# Fitting a minibinder to a nuclear transport factor 2 family protein

The face of a beta sheet poses a mixed chemical problem: a binder has to cover greasy side chains without stranding the charged ones beside them away from water. Here the sheet belongs to a nuclear transport factor 2 family protein from Alphaproteobacteria, and the binder is a helical protein of 68 residues.

Target sequence: MTLHQIAGALVAHCRAGTEAEALDSLYAPDAVSVEMAEIPGLARKTRGLDGIRAKHAWWAANFTVHASAVEGPFLHQPDRFAVIFDVDATHRESGRREAMREVALYTLREGRIIREEFFGIPPGAGSGGA

Starting binder: MSRRRRLSAEELEHLIELVRDYAERGGIRVFRRFIRRWRESGQLEAAEELARAIFGDELFERLKRELE

Backbone model:
């Protein structure tokens, strides 16, 4: 898949709430997920799709999403693209509700995502991608 | 060993500006404006990390030398 095709597909999955399908179809098996800051309960770097799926499950278990939006894709040729996520969510245990915004930067190799990096997520919120 | 922190609202806004402009214009002018703004604000280390992620190390180091 080309950069344009992967970037478009990723955004479409995020808007449709089908991120699990994106992981199966668009990512390399050993892809790395990186958080800019340390987040309690999450490693800064997560290697491999099983770990990334666990991050998604952690998010779903701990947060109620009230609204989300996806801006992009922003193509950074030849092998990167960015997406901007807006999320309004409540951390279930604390009851704290926050409107959050983050930038996600994706790096491709050989037609697959090998790295995702998230910028701007507050501690305890996890990645905002879904 | 570096202690990473959350981006401030201002830092995040600058990153968003760079992300959009690089996709559209992709150039040394965007990089120069970005680095100058952050140098003047005293936030250069955070700016360098974000700029490396976007431009890649080789282009970033070349552009950084041009500002010295």
């Amino acid at each position: 898949m080309t950069l344009h095709q992967i970037a478009g597909a990723l955004v479409a999955h995020c808007r449709a709430g089908t991120e699990a399908e994106a992981l199966d179809s668009l990512y390399a098996p050993d892809a790395v997920s990186v958080e800019m800051a340390e987040i309690p309960g999450l490693a800064r770097k997560t290697r491999g799709l099983d770990g990334i799926r666990a991050k998604h499950a952690w998010w779903a278990a701990n947060f109620t999403v009230h609204a989300s939006a996806v801006e992009g894709p922003f193509l950074h040729q030849p092998d990167r693209f960015a997406v901007i996520f807006d999320v309004d969510a409540t951390h279930r245990e604390s009851g704290r509700r926050e409107a959050m915004r983050e930038v996600a930067l994706y790096t491709l190799r050989e037609g697959r995502i090998i790295r995702e990096e998230f910028f701007g997520i507050p501690p305890g919120a996890g990645s905002g991608g879904a | 060993m570096s202690r990473r922190r959350r981006l401030s609202a201002e830092e995040l806004e600058h990153l968003i500006e760079l992300v959009r402009d690089y996709a559209e214009r992709g150039g040394i002018r965007v990089f120069r404006r970005f680095i100058r703004r952050w140098r003047e604000s005293g936030q250069l280390e955070a700016a360098e990390e974000l700029a490396r992620a976007i431009f890649g190390d080789e282009l970033f180091e070349r552009l950084k030398r041009e500002l010295e």

All structures are computed, and each change in binding reflects a model's assessment of the predicted interface, with nothing measured. Each design is made from the best one so far, called the reference, and compared with it. Residues belong to the binder unless identified as the target's.

## Helix 2

Gly27 has no lasting contact with the target. Does Gly27→Pro leave predicted binding better or worse than in the starting design?

Far better, the model predicts, and Pro27 enters the reference. It makes no lasting contact either, but Leu12, Val19 and Arg20 gain packing against the target's Gly120, Val103 and Ile84, respectively. Arg6 leaves target Ile121, and Val19 leaves target Phe74. Proline may restrict a flexible backbone and so settle neighbouring helix 1.

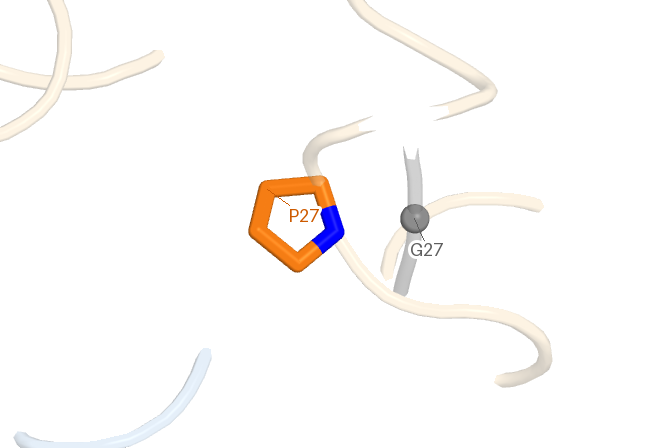
Gly27→Pro, with the old residue gray and the new one orange; target residues, blue in close-ups, are too distant to appear here. These views use one predicted model apiece and draw its polar contacts as dashes; the text follows the consensus of the predictions, so the two can differ.

## Helix 1 and its neighbours

Arg4 lies near the like charge of target Arg44, and Glu13 forms a salt bridge with target Arg101. Is Arg4→Leu with Glu13→Trp an improvement over the reference?

No, it is a large predicted step backward, and the model cannot place the binder reliably. Tryptophan cannot keep the salt bridge, a plausible cost, although either mutation could be responsible.

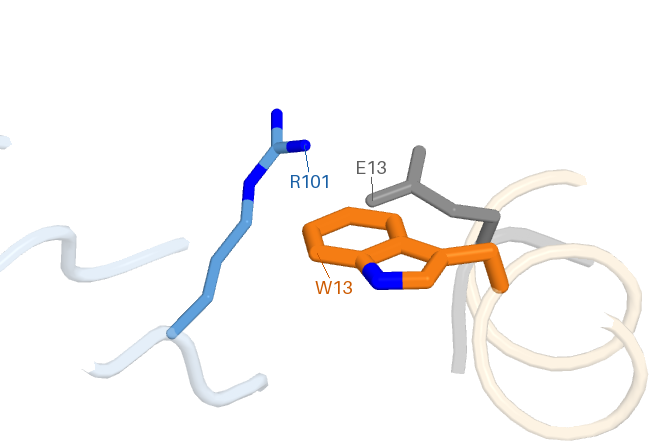
Glu13→Trp beside target Arg101, with the variant laid onto the earlier pose.

Ile16 rests against the target's Ile84, Arg101 and Val103, while Leu50 in helix 3 meets target Phe119. Gain, loss or no change from Ile16→Phe with Leu50→Asn?

A large predicted loss, with no dependable binding arrangement. The aromatic ring may crowd the sheet, or polar asparagine may be a poor partner for a greasy surface.

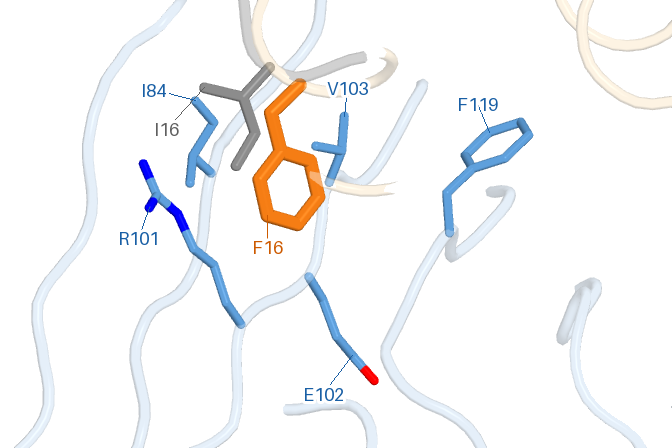
Ile16→Phe among the target's Ile84, Arg101, Val103 and Phe119.

Tyr22, late in helix 1, lies against target His76. With Tyr22→Leu, is the binder predicted to hold the target better or worse than the reference does?

Worse, by prediction. Leu22 still touches target His76, which suggests that contact alone is insufficient. Tyrosine's flat ring and polar tip may suit histidine better than a branched hydrocarbon does.

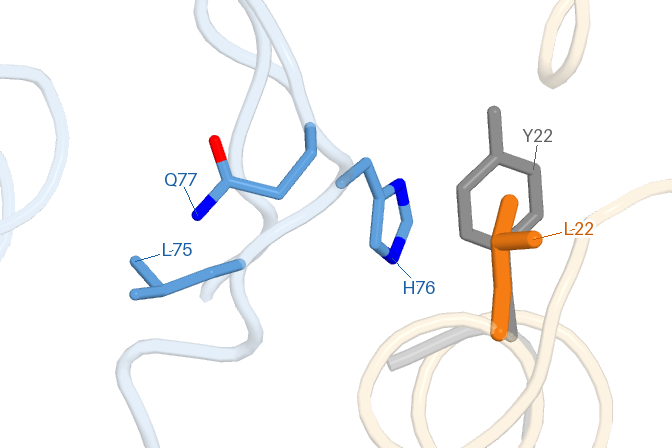
Tyr22→Leu beside the target's Leu75, His76 and Gln77.

Neither Gly26, in the loop after helix 1, nor Ala47, in helix 3, consistently touches the target. Is Gly26→Pro with Ala47→Gly an improvement?

Yes, a predicted improvement, and both mutations join the reference. Neither new residue engages the target, so contacts do not explain the result. A stiffer loop is one possibility, but the two effects cannot be separated.

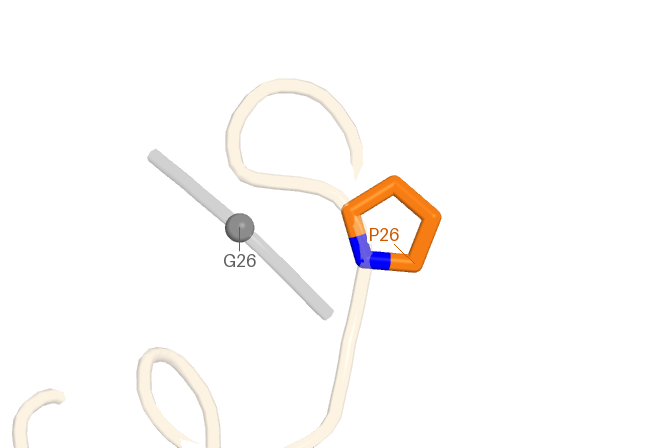
Gly26→Pro, with no target residue near enough to draw.

Leu15 sits against the target's Val103 and Phe119, and Tyr22 against its His76. Gain, loss or no change from Leu15→Ala with Tyr22→Glu?

A heavy loss in modelled binding, leaving the binder's placement uncertain. Alanine removes most of a hydrophobic side chain and glutamate replaces a ring with a charge, so helix 1 may lose its hold in both places.

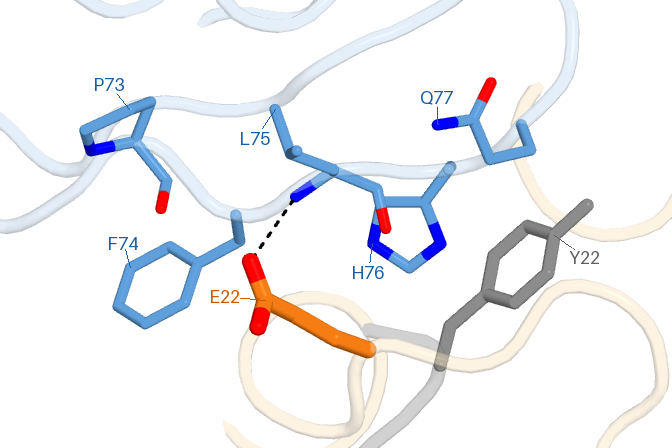
Tyr22→Glu near the target's Phe74, Leu75, His76 and Gln77.

## The N-terminal loop and the middle of helix 1

Arg6, in the N-terminal loop, has no regular partner on the target. Does Arg6→Pro leave modelled binding stronger or weaker?

Neither: predicted binding is about equal, and the reference stays. Pro6 meets target Pro122, while Arg4 comes near the like charge of target Arg44. These changes may offset each other, or both may matter little.

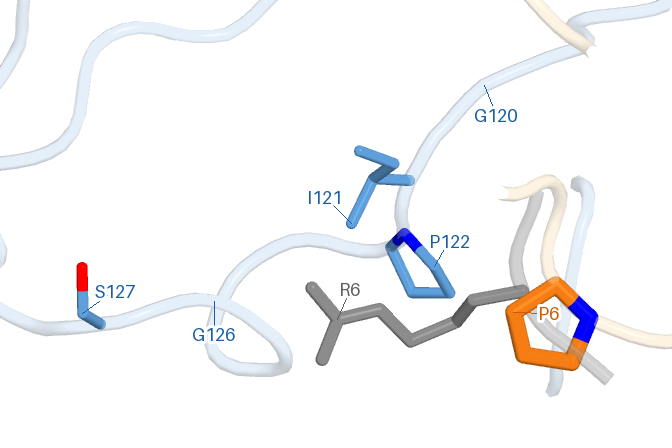
Arg6→Pro near the target's Gly120, Ile121 and Pro122.

Leu15 covers the target's Val103 and Phe119. Is Leu15→Lys an improvement?

No, the prediction is far worse and offers no trustworthy pose. This mutation stands alone, so the loss belongs to position 15. Burying lysine's charge against nonpolar side chains would probably strip away its water with nothing in return.

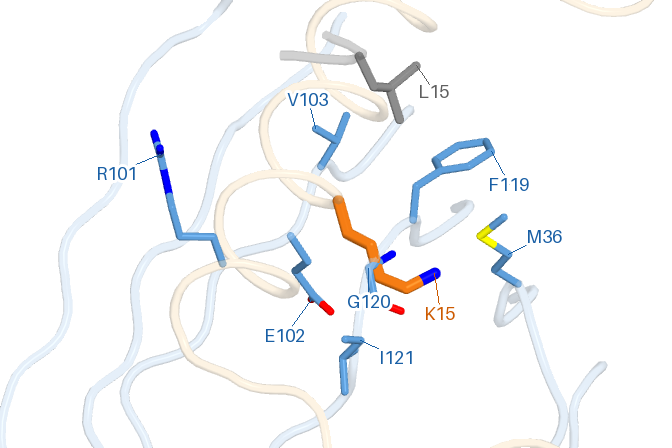
Leu15→Lys laid onto the earlier pose, near target residues including Val103 and Phe119.

Arg6 lacks a stable contact, whereas Arg20 forms a salt bridge with target Glu71, lies along target Phe74 and Ile84, and sits near the positive target Arg101. Gain, loss or no change from Arg6→Glu with Arg20→Leu?

A predicted loss. Glu6 touches target Pro122, and Leu20 keeps only target Phe74. Elsewhere, Arg4 gains a salt bridge to target Glu38, Leu12 meets target Ile121, and Val19 meets target Phe74. These additions may fail to replace the reach and charge of Arg20, though Glu6 could share the blame.

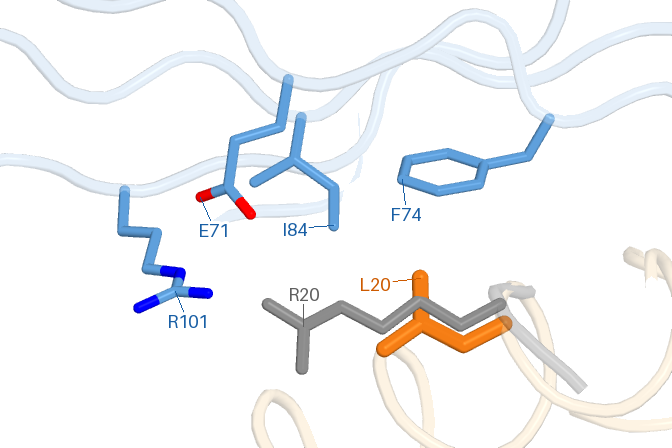
Arg20→Leu with the target's Glu71, Phe74, Ile84 and Arg101.

Leu15 contacts the target's Val103 and Phe119, while Asp21 has no persistent target partner. With Leu15→Ile and Asp21→Val, is the design expected to bind better or worse than the reference?

Far worse in the model, which finds no convincing placement. Isoleucine is as greasy as leucine but branches nearer the backbone, so shape may matter here. Valine could also weaken the helix.

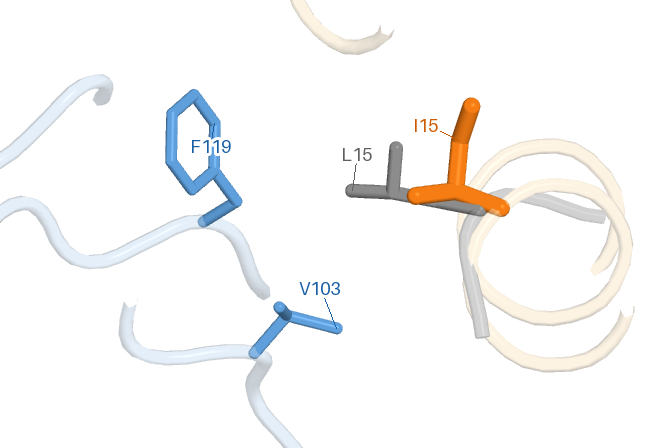
Leu15→Ile beside the target's Val103 and Phe119.

## Helices 1 and 2 behind the contact face

His14 in helix 1 and Trp38 in helix 2 make no sustained contact with the target. Is His14→Asp with Trp38→Tyr an improvement?

Yes, computed binding improves, and this design becomes the reference. Neither replacement gains a target partner, and Leu7 loses its contact with target Met36. The contacts leave the gain unexplained; either mutation might act through the binder's own fold.

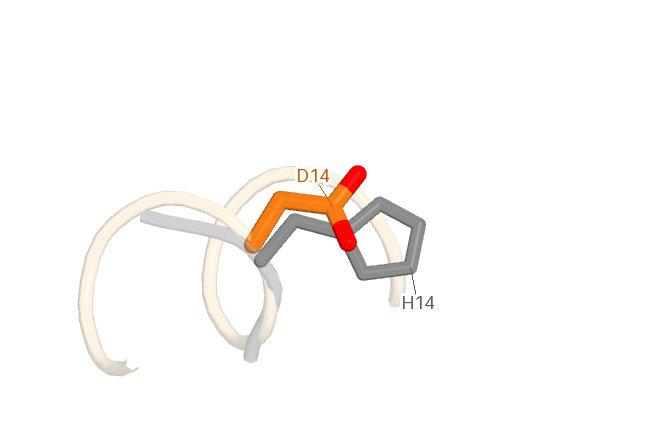
His14→Asp, with no target residue close enough to show.

## The contact face of helix 1 and the loop before it

Tyr22 leans on target His76, and Ala23 on target Phe74. Gain, loss or no change from Tyr22→Thr with Ala23→Asp?

A large predicted loss, and the binder shifts. Thr22 meets target Phe74, while Asp23 holds no contact. Leu50 gains target Phe119 as Ala53 loses it, Val19 stops packing against target His76, and Ile54 loses its backbone hydrogen bond to target Arg80. Removing the ring, adding a charge beside phenylalanine, or both may unseat this end of the helix.

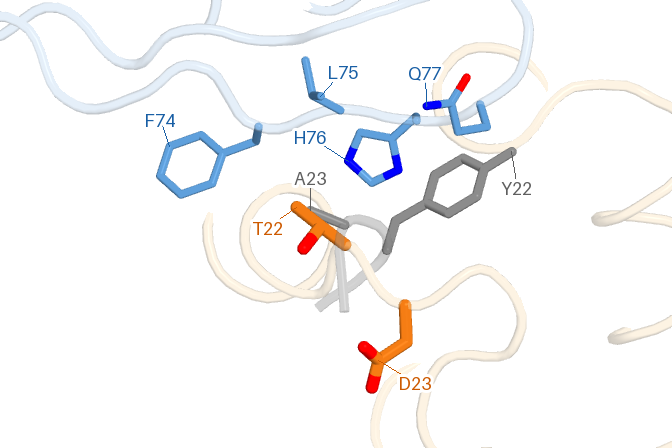
Tyr22→Thr and Ala23→Asp with the target's Phe74, Leu75, His76 and Gln77.

Arg4 is near target Arg44, and Leu12 touches the target's Arg101 and Ile121. Do Arg4→Glu and Leu12→Ala leave computed binding better or worse than in the reference?

Worse, as modelled, with a changed pose. Glu4 lands against target Glu38, trading one like-charge pairing for another, and Ala12 retains only target Ile121. Glu13 loses its salt bridge, and Val19 exchanges the target's Ile84 and Val103 for its Phe74. Tyr22 gains a hydrogen bond to the backbone of target Gln77. Reduced bulk at position 12 may let the helix slide, though neither mutation is tested alone.

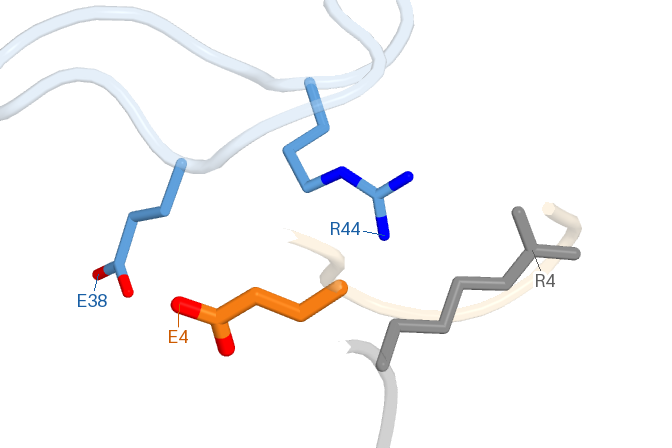
Arg4→Glu near the target's Glu38 and Arg44, with the old binder laid onto the new pose.

In the reference, Arg4 neighbours target Arg44 and Tyr22 meets target His76. Is Arg4→Phe with Tyr22→Trp an improvement?

No, it is a predicted step backward. Phe4 reaches target Met36, and Trp22 keeps target His76. Ile54 adds packing against target Leu105, and the backbone of Phe55 hydrogen-bonds to target Arg80. These contacts do not account for the decline, although the larger ring at position 22 may fit less well.

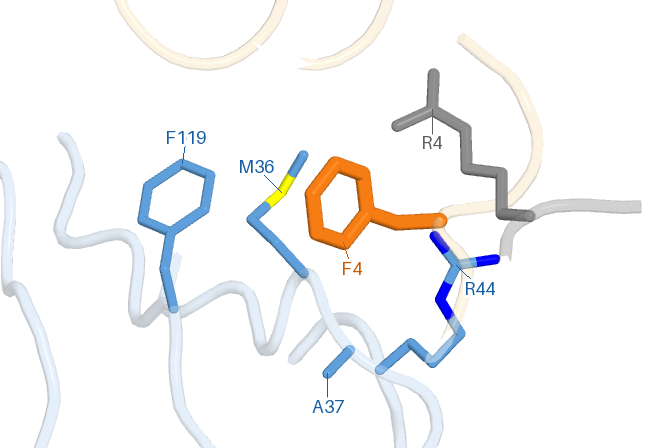
Arg4→Phe with the target's Met36, Ala37, Arg44 and Phe119.

Leu15 covers the target's Val103 and Phe119, while Arg20 pairs with its Glu71 and lies across its Phe74 and Ile84. Gain, loss or no change from Leu15→Gln with Arg20→Gly?

A large computed loss, without a reliable complex. Glutamine brings a polar amide to a greasy patch, and glycine removes a side chain while tending to loosen helices. Either could be enough.

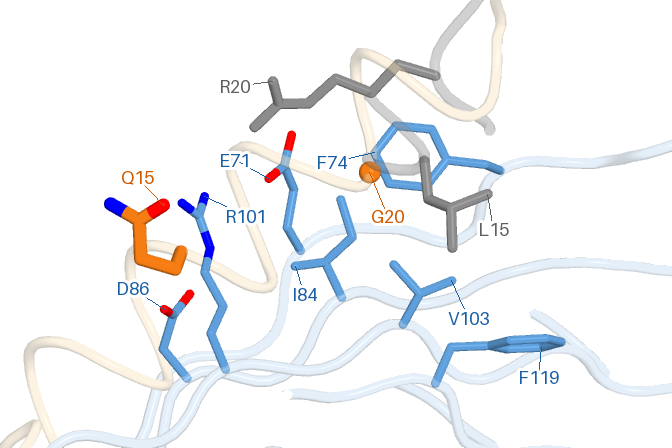
Leu15→Gln and Arg20→Gly laid onto the earlier pose, near the target's Glu71, Phe74, Val103 and Phe119.

Glu13 and Arg20 form salt bridges with the target's Arg101 and Glu71, respectively, and Arg20 also touches target Phe74 and Ile84. With Glu13→Ala and Arg20→His, is the modelled hold on the target better or worse?

Far worse, the model predicts. Ala13 has no lasting contact and His20 keeps only target Phe74, so both bridges are gone. Val19 moves from the target's Ile84 and Val103 to its Phe74. Together, the charge pairs may help align the helix over the sheet.

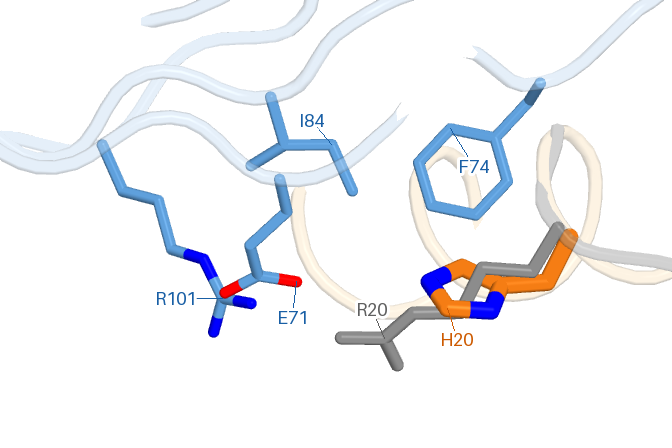
Arg20→His among the target's Glu71, Phe74, Ile84 and Arg101.

Arg4 sits close to target Arg44, and Leu15 against target Val103 and Phe119. Is Arg4→Thr with Leu15→Glu an improvement?

No, predicted binding falls steeply, and the pose is uncertain. Thr4 may contribute, but the earlier lysine result suggests that the patch beneath position 15 is inhospitable to charge of either sign.

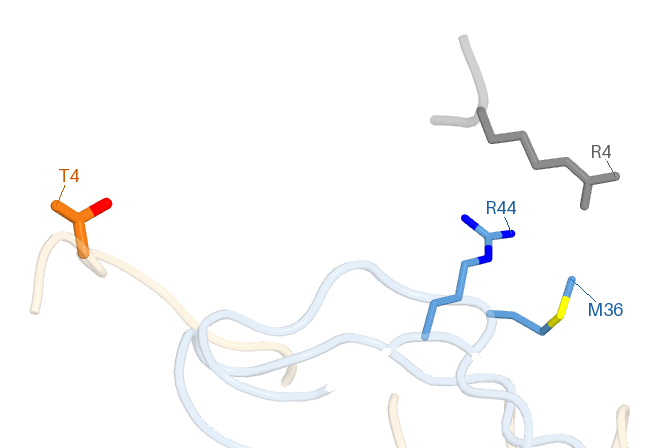
Arg4→Thr laid onto the earlier pose, beside the target's Met36 and Arg44.

Leu7, in the N-terminal loop, touches target Phe119. Gain, loss or no change from Leu7→Phe?

Essentially no predicted change, so the reference keeps leucine. Phe7 retains target Phe119 and adds the target's Met36 and Ala37. This edge of the site seems to accommodate a larger hydrophobic group without rewarding it.

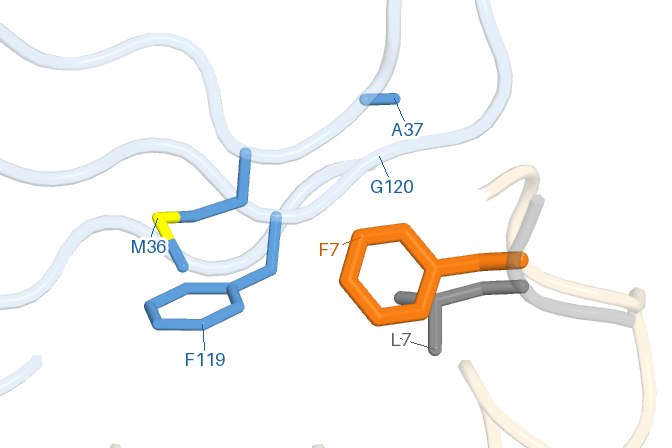
Leu7→Phe with the target's Met36, Ala37, Phe119 and Gly120.

## The whole interface

The best design overall carries Gly27→Pro, Gly26→Pro, Ala47→Gly, His14→Asp and Trp38→Tyr. It is predicted to bind far better than the starting design, and its interface is modelled with confidence.

Final binder: MSRRRRLSAEELEDLIELVRDYAERPPIRVFRRFIRRYRESGQLEAGEELARAIFGDELFERLKRELE

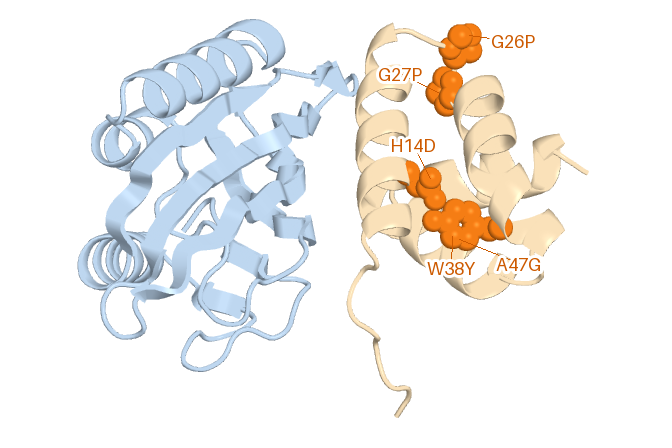
The final complex, with the target pale blue, the binder pale orange and side chains that differ from the start as orange spheres.

The predictions favor a helix that lays a hydrophobic stripe across the sheet. Leu15, on the target's Val103 and Phe119, has the strongest support: every design replacing it fares far worse, although only lysine is tested alone. Leu12, Ile16, Val19 and the small Ala23 continue the stripe, and Val19 adds a backbone hydrogen bond to target His76. That histidine also meets position 22, where tyrosine is favored.

Complementary charges flank the stripe, with Glu13 facing target Arg101 and Arg20 facing target Glu71, though their value is inferred from paired mutations. Leu7, Ala53 and Ile54 gather around target Phe119, and the Ile54 backbone hydrogen-bonds to target Arg80. Phenylalanine serves about equally well at position 7.

The predictions disfavor designs that put charged or polar groups in the stripe, shrink or reshape its side chains, or give up the salt bridges. They favor keeping that face intact while adjusting residues away from it, most clearly with proline at position 27, just past the turn from helix 1.